# A minibinder against bacterial phosphoglycolate phosphatase

The landmark of this site is a phenylalanine on one of the target's helices, approached by the starting minibinder's N-terminal loop and two of its three helices. The target is a bacterial phosphoglycolate phosphatase.

Target: MQQIAVEKVALVVFDWDGTVMDSVGRIVSSLRAAAGIAKLKVPTEHAAKQIIGLSLDPAFDILFPGITEAQRALMFQHYRDHYMLHDTTPTPLFSGVEQVLSQLKDSNIKLAVATGKQRRGLNRMFDETGLAKYFDTSRCADEAQSKPHPDMLQQILHQLDVPAQQAIMVGDTSHDMKMAQAIAMPRVGVTHGVHGREVLSQFEPKAIIDSLPELMDHIY

Starting binder: NDNFVFLGSDIEEYDEEIAKHFARWMERKLDELLKKFGDERLKEIQEKWEKLYKEYKKTGDLKEFIEKQAELAEKLEKLEKELEEENQ

The two are predicted to dock like this:
């Protein structure tokens, strides 16, 4: 059996929310707050967790049987406003994130972030987590064309002088997978964020992993 | 393409998809009810909705669009119940 030589990985690019940062608690908190404001029955934390990763309508149908379209719109508006502007629920790092970043850095692999956050938002997260020291560069929503356009990755690759085939995009959404796929960059999906295996597998990922430490199995 | 809007941490990237999601529901529902009943009250709601969507396209104000769309959706769903009762 002939095996195709795998190029040595020189760069790993991460999404932030849902990949590095565990936002489940904040999603749950904001869903519950929005339900209260919309005068719907507030779901339990357990019930709210079960719908993460579903599309908007199926999620609301499960949480709020009989929900009307007016109530869906109100729920969504209050959820979005609360999540973005008012929720103070911590978004801790996923287990093993700093270990993985440290191991990659010790292996002389460059690290970058490609995120849908605004620059101000990512800078705040860097300050709060102390993780900026691991990353060689980053691109935010206000600095490039939005995912799934590959612009963020193209800028990072150019800046770091790394060809796409020597980099890996690590992300939790179809938008992350599509962005990397558009320039034939190897990609790894994580299931602990927004999208599950069924969605992520559609984009020919190098691997789909359930936790970030598993990424190390696909580096070498 | 029925499943692109998510409850997630990157929600700020979905404004246009969100607007299309709510617009698609309204368009389908109005079309259904106008075909079934043809009532002038439905036509009035349709006119208000078309103006609202046109205003959104000019301003890009998603919050205002969703607030006003919710008001129209409530009126539409209430009118649907009334029309079904009137036509029993």
């Amino acid at each position: 059996m002939q095996q195709i030589a795998v190029e040595k990985v020189a760069l790993v690019v991460f999404d932030w929310d849902g990949t590095v940062m565990d936002s489940v608690g904040r999603i749950v908190s904001s869903l519950r707050a929005a339900a209260g404001i919309a005068k719907l029955k507030v779901p339990t934390e357990h019930a709210a967790k079960q719908i993460i990763g579903l599309s908007l309508d199926p999620a609301f149908d499960i949480l709020f049987p009989g929900i009307t379209e007016a109530q869906r719109a109100l729920m969504f508006q209050h959820y979005r406003d609360h999540y973005m502007l008012h929720d103070t629920t911590p978004t801790p790092l996923f287990s093993g994130v700093e270990q993985v970043l440290s191991q990659l850095k010790d292996s002389n692999i460059k690290l970058a972030v490609a995120t849908g956050k605004q620059r101000r938002g990512l800078n705040r997260m860097f300050d709060e987590t102390g993780l900026a020291k691991y990353f060689d560069t980053s691109r935010c929503a206000d600095e490039a064309q939005s995912k799934p356009h590959p612009d963020m990755l193209q800028q990072i690759l150019h800046q770091l002088d790394v060809p796409a085939q020597q980099a890996i995009m690590v992300g939790d959404t179809s938008h992350d997978m599509k962005m990397a796929q558009a320039i034939a960059m190897p990609r790894v999906g994580v299931t602990h964020g927004v999208h599950g295996r069924e969605v992520l597998s559609q984009f020919e990922p190098k691997a789909i992993i359930d936790s970030l430490p598993e990424l190390m199995d696909h580096i070498y | 393409n029925d499943n692109f809007v998510f409850l997630g941490s990157d929600i700020e990237e979905y404004d246009e998809e969100i607007a299309k999601h709510f617009a698609r529901w309204m368009e389908r529902k109005l079309d259904e009810l106008l075909k079934k009943f043809g009532d002038e009250r439905l036509k009035e709601i349709q006119e208000k909705w078309e103006k609202l969507y046109k205003e959104y396209k000019k301003t890009g104000d998603l919050k205002e669009f969703i607030e006003k769309q919710a008001e129209l959706a409530e009126k539409l769903e209430k009118l649907e119940k009334e029309l079904e009762e009137e036509n029993q």

Nothing here is measured: all structures and effects on binding are a model's predictions. Each mutant is built from, and compared with, the best design so far, the incumbent.

## Helix 3 and its partners

When Asp15→Tyr and Ala70→Tyr are introduced into the binder, the predicted complex is much weaker. Asp15, on helix 1, forms a salt bridge with target Arg80 that tyrosine cannot replace, while binder Ala70, on helix 3, rests against the target's own Ala70. The model cannot place this mutant reliably, so either lost charge or added bulk could be responsible.

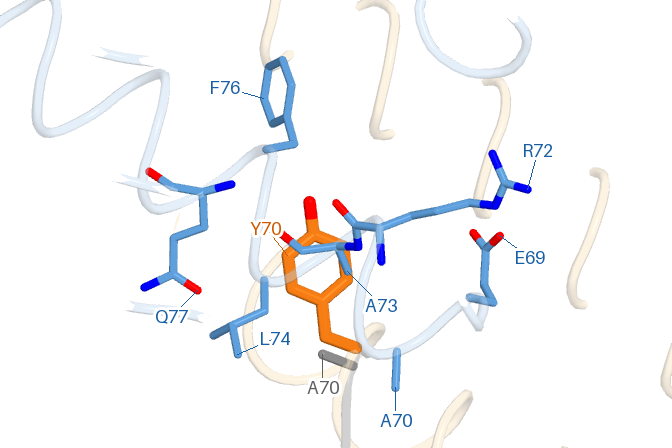
Ala70→Tyr overlaid on the incumbent's pose near target Ala70 and Ala73, with the old side chain gray, the new one orange and target residues blue. These views use one predicted model apiece and draw its polar contacts as dashes; the text counts only contacts that most of the models share.

Per the model, binding after Ile66→His and Ala70→Tyr drops far below the incumbent's. Binder Ile66 lies against target Ala73 and Phe76, a nonpolar patch that probably suits histidine less well. No dependable pose emerges, and the tyrosine again confounds the comparison.

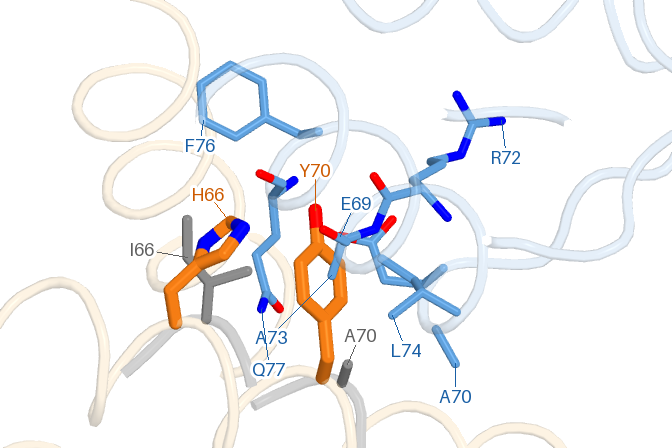
Ile66→His and Ala70→Tyr overlaid near target Ala70, Ala73 and Phe76.

Tyr14→Trp in the binder's loop, with Ala70→Gln, is predicted to weaken binding greatly. Tyr14 only grazes target His175, while binder Ala70 sits directly against the target helix. Both side chains grow, and the uncertain pose cannot show which matters.

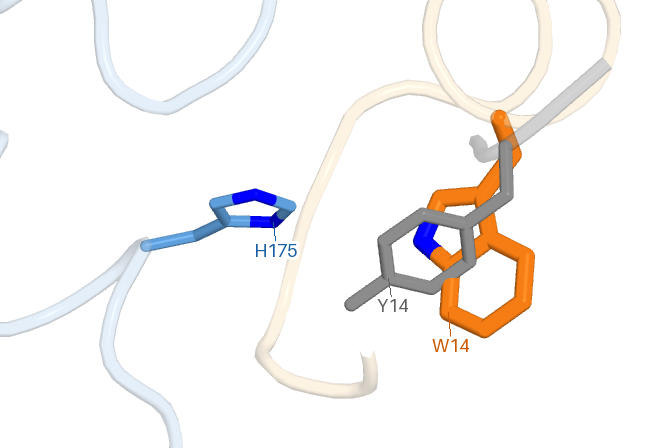
Tyr14→Trp overlaid beside target His175.

With His21→Phe and Ala70→Met, the modelled complex is far weaker and has no trustworthy arrangement. Phenylalanine cannot keep the hydrogen bond from binder His21, on helix 1, to target Asp57. Methionine is nonpolar like alanine, but may simply need too much room.

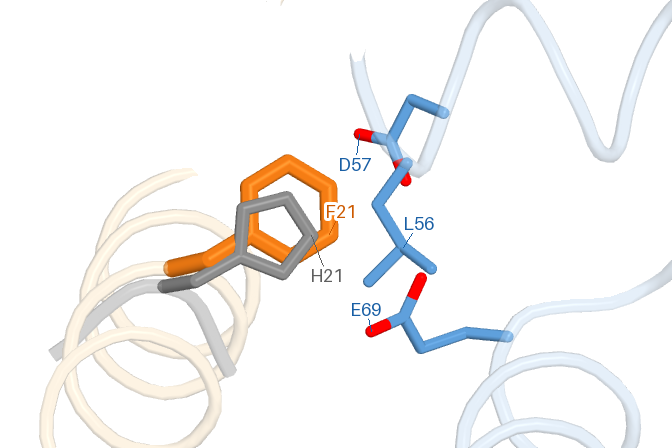
His21→Phe overlaid near target Leu56 and Asp57.

## The loop and the flanking helices

Computed binding after Tyr14→Gln rises above the incumbent's. The glutamine makes no lasting target contact, even the light touch on His175. Elsewhere, binder Asn3 gains a backbone hydrogen bond to target Ser55, binder Leu7 reaches target Phe76 and binder Lys63 settles against target Asp81, while binder Phe22 leaves target Arg72. Removing the ring may let the loop seat better. This mutant becomes the incumbent.

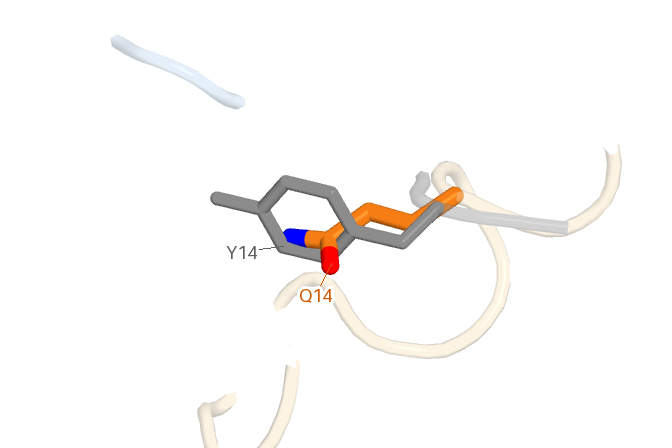
Tyr14→Gln, with the old binder overlaid on the new pose and no target residue close enough to draw.

Asn3→Leu in the loop and Phe22→Ile in helix 1 are predicted to weaken binding sharply, leaving the pose unresolved. Binder Asn3 bonds to target Ser55 through its backbone, which leucine could in principle still do. Binder Phe22 spans target Leu56, Ala73 and Phe76, and a shorter, branched side chain may not cover them.

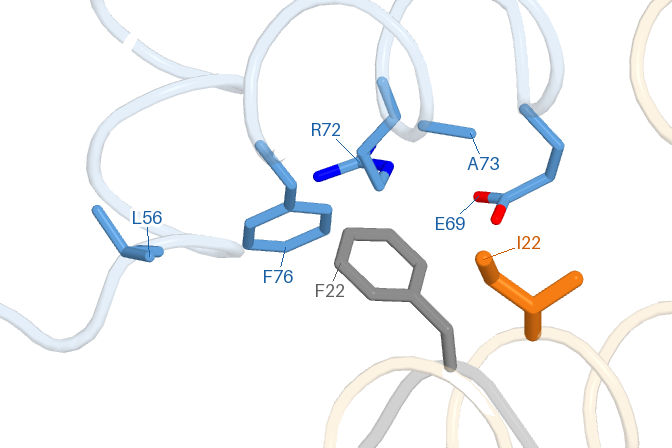
Phe22→Ile near target Leu56, Ala73 and Phe76.

When Asp2→Asn and Ala73→Glu go in, the predicted complex is much weaker, with no reliable placement. Binder Asp2 has no persistent target contact, but binder Ala73, on helix 3, nestles against target Glu69 and Ala70. Glutamate would bring both bulk and a like charge there, making it the likelier cause.

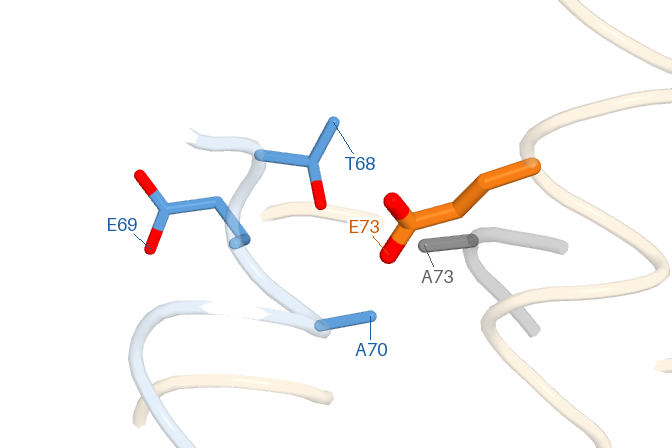
Ala73→Glu near target Thr68, Glu69 and Ala70.

Modelled binding after Leu7→Val and Ala73→Asn falls steeply, and the pose is again uncertain. Binder Leu7 contacts target Leu56, Phe60, Phe76 and Tyr79, a hydrophobic cluster that valine may underfill. Asparagine at binder position 73 is neutral, but still larger and more polar than alanine.

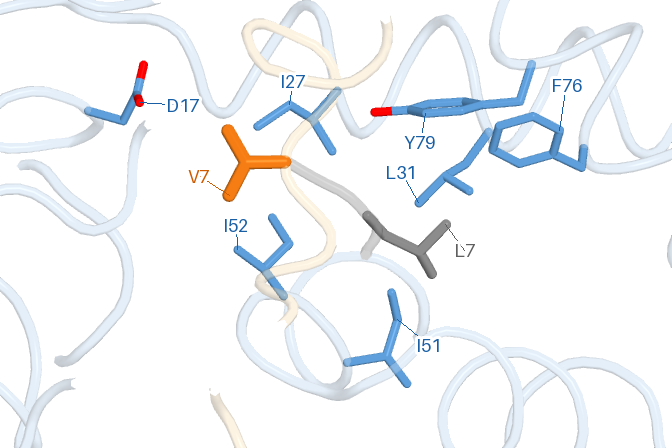
Leu7→Val near target Leu31, Ile51, Phe76 and Tyr79.

Asp15→Leu, alone in helix 1, greatly weakens predicted binding. The salt bridge to target Arg80 gives way to packing against target Phe76 and Gln77, and the binder shifts. Its Phe6 now meets target Leu31, Ile51 and Tyr79, but its Leu7 leaves target Leu56 and Phe60, and its Asn3 loses the bond to target Ser55. The charge pair apparently helps hold the binder in register, a job that extra hydrophobic contact does not replace.

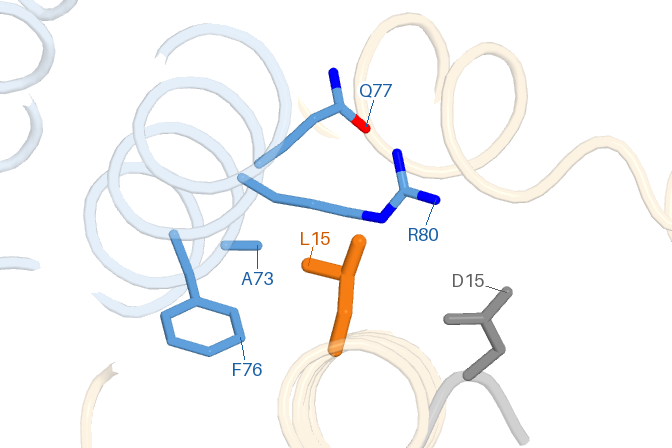
Asp15→Leu near target Phe76, Gln77 and Arg80, with the old binder overlaid on the new pose.

With Ala70→Ile and Glu77→Ile in helix 3, the computed complex is far weaker and cannot be placed with confidence. Binder Ala70 now lies against target Leu74, where a branched side chain may crowd the helices. Binder Glu77 hydrogen-bonds to the backbone of target Glu69, which isoleucine's side chain cannot do.

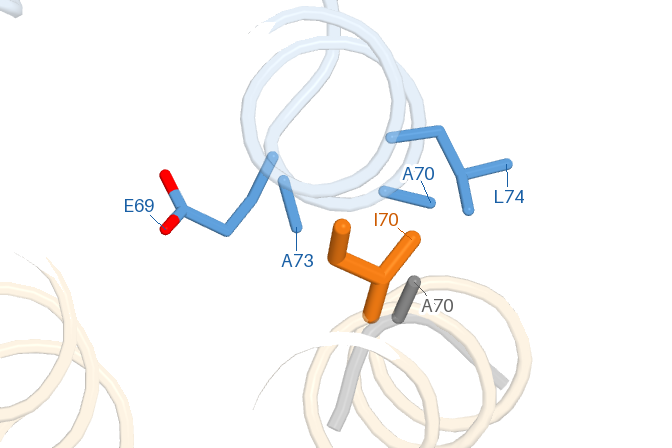
Ala70→Ile overlaid near target Ala70, Ala73 and Leu74.

Per the model, binding after Phe4→Gly, Leu7→His, Ile66→Val and Glu77→Gly moves far downward, without a settled pose. Binder Phe4 merely brushes target Ser55. The other mutations put a polar ring in the hydrophobic cluster, shorten a side chain facing target Ala73, Phe76 and Gln77, and remove the bond to target Glu69. Their effects cannot be separated.

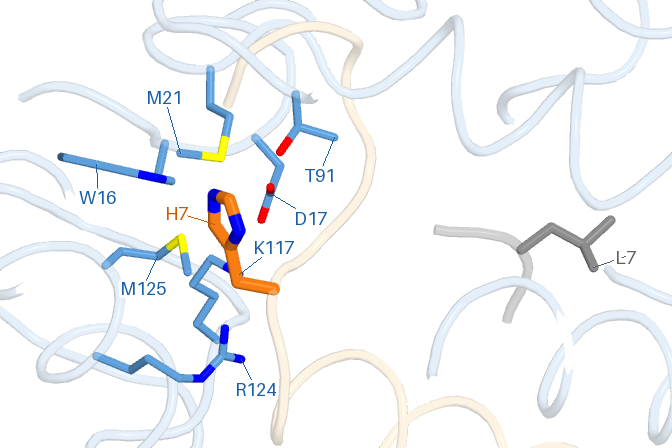
Leu7→His overlaid near target Trp16, Asp17 and Met21.

Asn3→Asp and Leu7→Ile, both in the loop, are predicted to strengthen binding. Binder Asp3 hydrogen-bonds to target Ser55, where asparagine used its backbone. Binder Ile7 keeps target Phe60, trades Leu56, Phe76 and Tyr79 for Leu31, Ile51, Ile52 and Ala59, and pairs backbone to backbone with target Gly53 and Leu54. Isoleucine favors extended backbones, which may help, though neither mutation is tested alone.

Nearby, binder Phe4 gains a backbone bond to target His175, binder Phe6 meets target Thr173, and binder Glu12 bonds to the backbone of target Gln118. Binder Lys63 loses its packing against target Asp81. Both mutations carry forward.

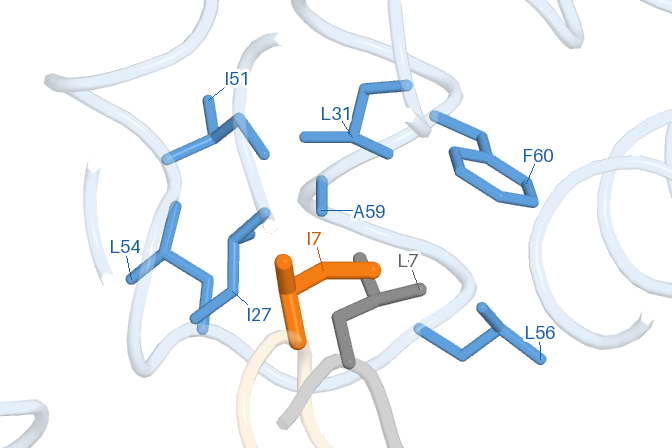
Leu7→Ile among target Leu31, Ile51, Ala59 and Phe60, with the old binder overlaid on the new pose.

## Around target His175 and Arg80

When Phe6→Gly and Ile66→Pro are introduced, the predicted complex is much weaker and its geometry unclear. The ring of binder Phe6 touches target Gly53, Thr173, His175, Val194 and His195, and glycine would vacate that space. Proline, replacing the residue against target Ala73, could also distort helix 3.

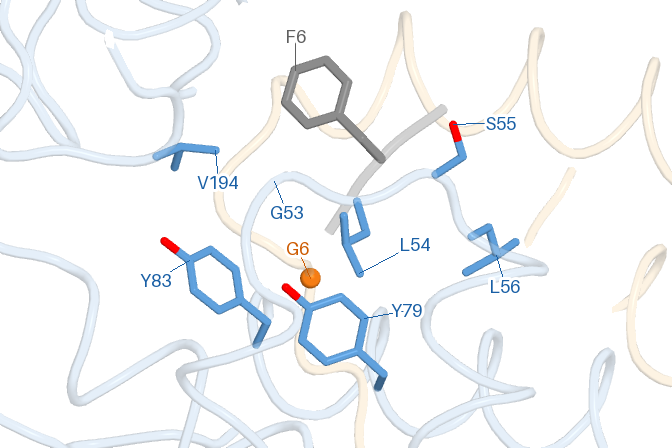
Phe6→Gly overlaid near target Gly53, Leu54 and Val194.

Computed binding after Phe6→Met, Ile18→Val, Ala70→Glu and Glu77→Gln drops sharply. The binder loses the loop's ring near target His175, shortens its helix 1 contact with target Phe76, puts a charge against target Ala70 and Leu74, and neutralizes the partner of target Glu69's backbone. With no credible pose, none can be singled out.

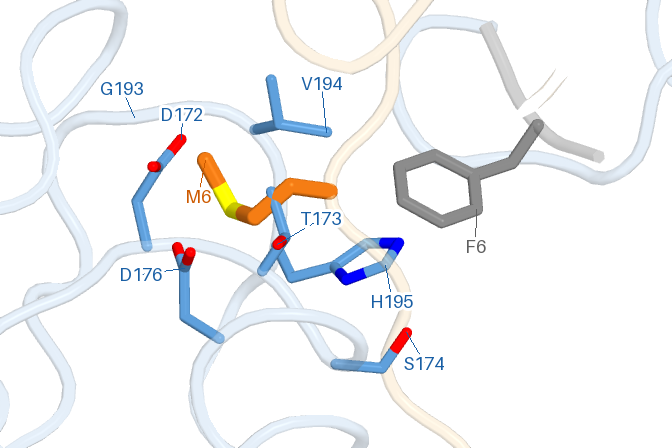
Phe6→Met overlaid near target Thr173, Val194 and His195.

Ile7→Glu, Phe22→Ile, Glu67→Phe and Ala73→Lys, spread across the binder, greatly weaken predicted binding and leave no dependable pose. Burying glutamate at position 7 is probably costly. The mutant also removes the ring facing target Phe76 and adds bulk beside target Gln77 and Glu69. Any attraction between the lysine and target Glu69 fails to rescue the combination.

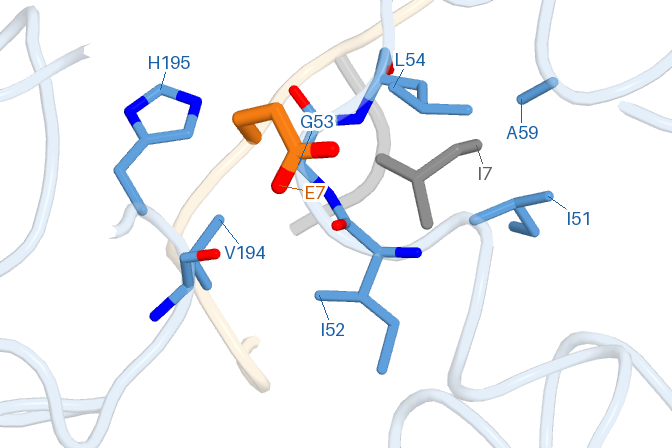
Ile7→Glu overlaid near target Ile51, Ile52 and Ala59.

With Ser9→Gly in the loop and Glu40→Pro in helix 2, the modelled complex is tighter. Binder Ser9 only skims target His175, and neither new residue holds a target contact. Binder Glu13 gains a hydrogen bond to target Gln118, and binder Asp10 escapes a like-charge approach to target Asp15, while binder Phe4 and Gln14 lose bonds to target His175. Glycine may ease the loop's turn, but the proline could contribute too. This pair joins the incumbent.

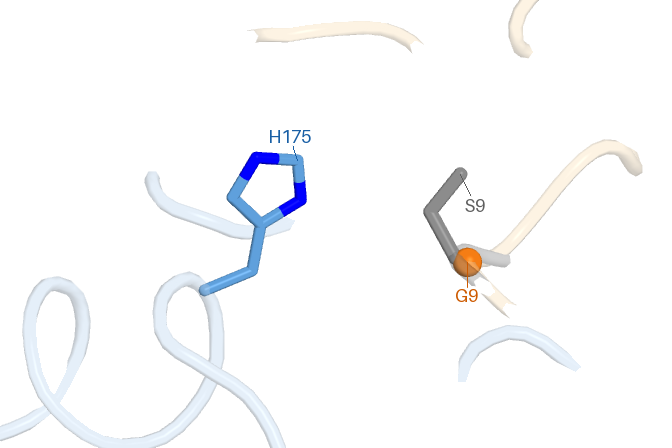
Ser9→Gly beside target His175.

Per the model, binding after Glu13→Gln and Ile66→Arg moves far downward. Binder Glu13 bonds to target Gln118 and, through its backbone, Ser146, while resting on Ala141 and Asp142. Glutamine only packs against target Gly116 and Ala141. On helix 3, arginine swaps packing against target Ala73 and Gln77 for a position near the like-charged target Arg80. Both changes look unfavorable, and binder Phe22 regaining target Arg72 does not compensate.

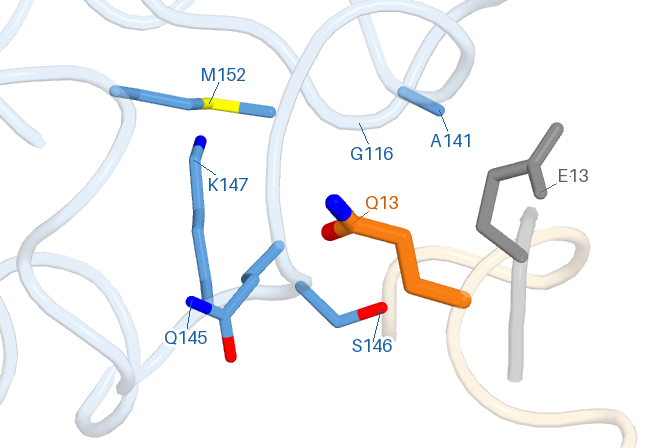
Glu13→Gln near target Gly116, Ala141 and Ser146, with the old binder overlaid on the new pose.

Ile11→Leu, Glu27→Asp, Ile45→Leu and Glu67→Gln in the binder are predicted to strengthen binding. In the loop, Leu11 keeps target Arg80, Tyr83 and Met84, adds Phe76 and Tyr79, and makes a backbone bond to Arg80, suggesting a better-fitting shape. Binder Gln67 turns a glancing contact with target Gln77 into packing, while binder positions 27 and 45 have no steady target contact. Binder Gln69 gains a hydrogen bond to target Glu69 as binder Glu77 stops packing against it. All four mutations are kept, with credit unassigned.

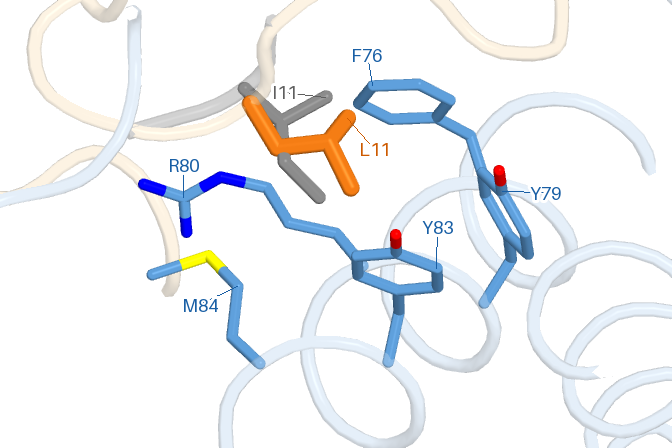
Ile11→Leu among target Phe76, Tyr79, Arg80, Tyr83 and Met84.

## The whole interface

That mutant is the best overall, with a confidently modelled interface and far better predicted binding than the start.

Final binder: NDDFVFIGGDLEEQDEEIAKHFARWMDRKLDELLKKFGDPRLKELQEKWEKLYKEYKKTGDLKEFIQKQAELAEKLEKLEKELEEENQ

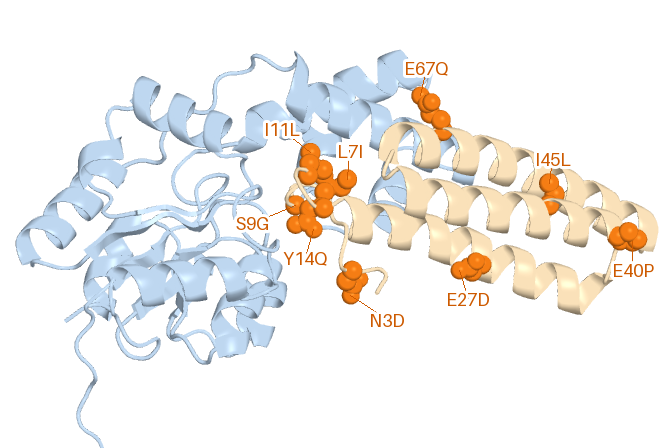
The final complex, with the target pale blue, the binder pale orange and side chains that differ from the start as orange spheres.

The predictions favor a binder loop lying along target residues 53 to 56, held by backbone pairing from binder positions 5 and 7. In the best design, Phe6 sits by target His175 and Val194, Ile7 by target Leu31, Ile51 and Phe60, and Leu11 by target Tyr79 and Met84. Binder Ile18 and Phe22 add hydrophobic cover for target Phe76.

Among polar positions, the clearest preference is for binder Asp15 opposite target Arg80. Binder Asp3, Glu13, His21 and Glu77 supply hydrogen bonds, and Lys63 pairs with target Asp81. Glutamine is favored over tyrosine at binder position 14.

Along helix 3, the predictions favor isoleucine at 66 and alanines at 70 and 73, although these were only ever changed alongside other positions. They argue against bulk at those alanines, polar side chains at position 7, positive charge near target Arg80, and trading that salt bridge for hydrophobic contact.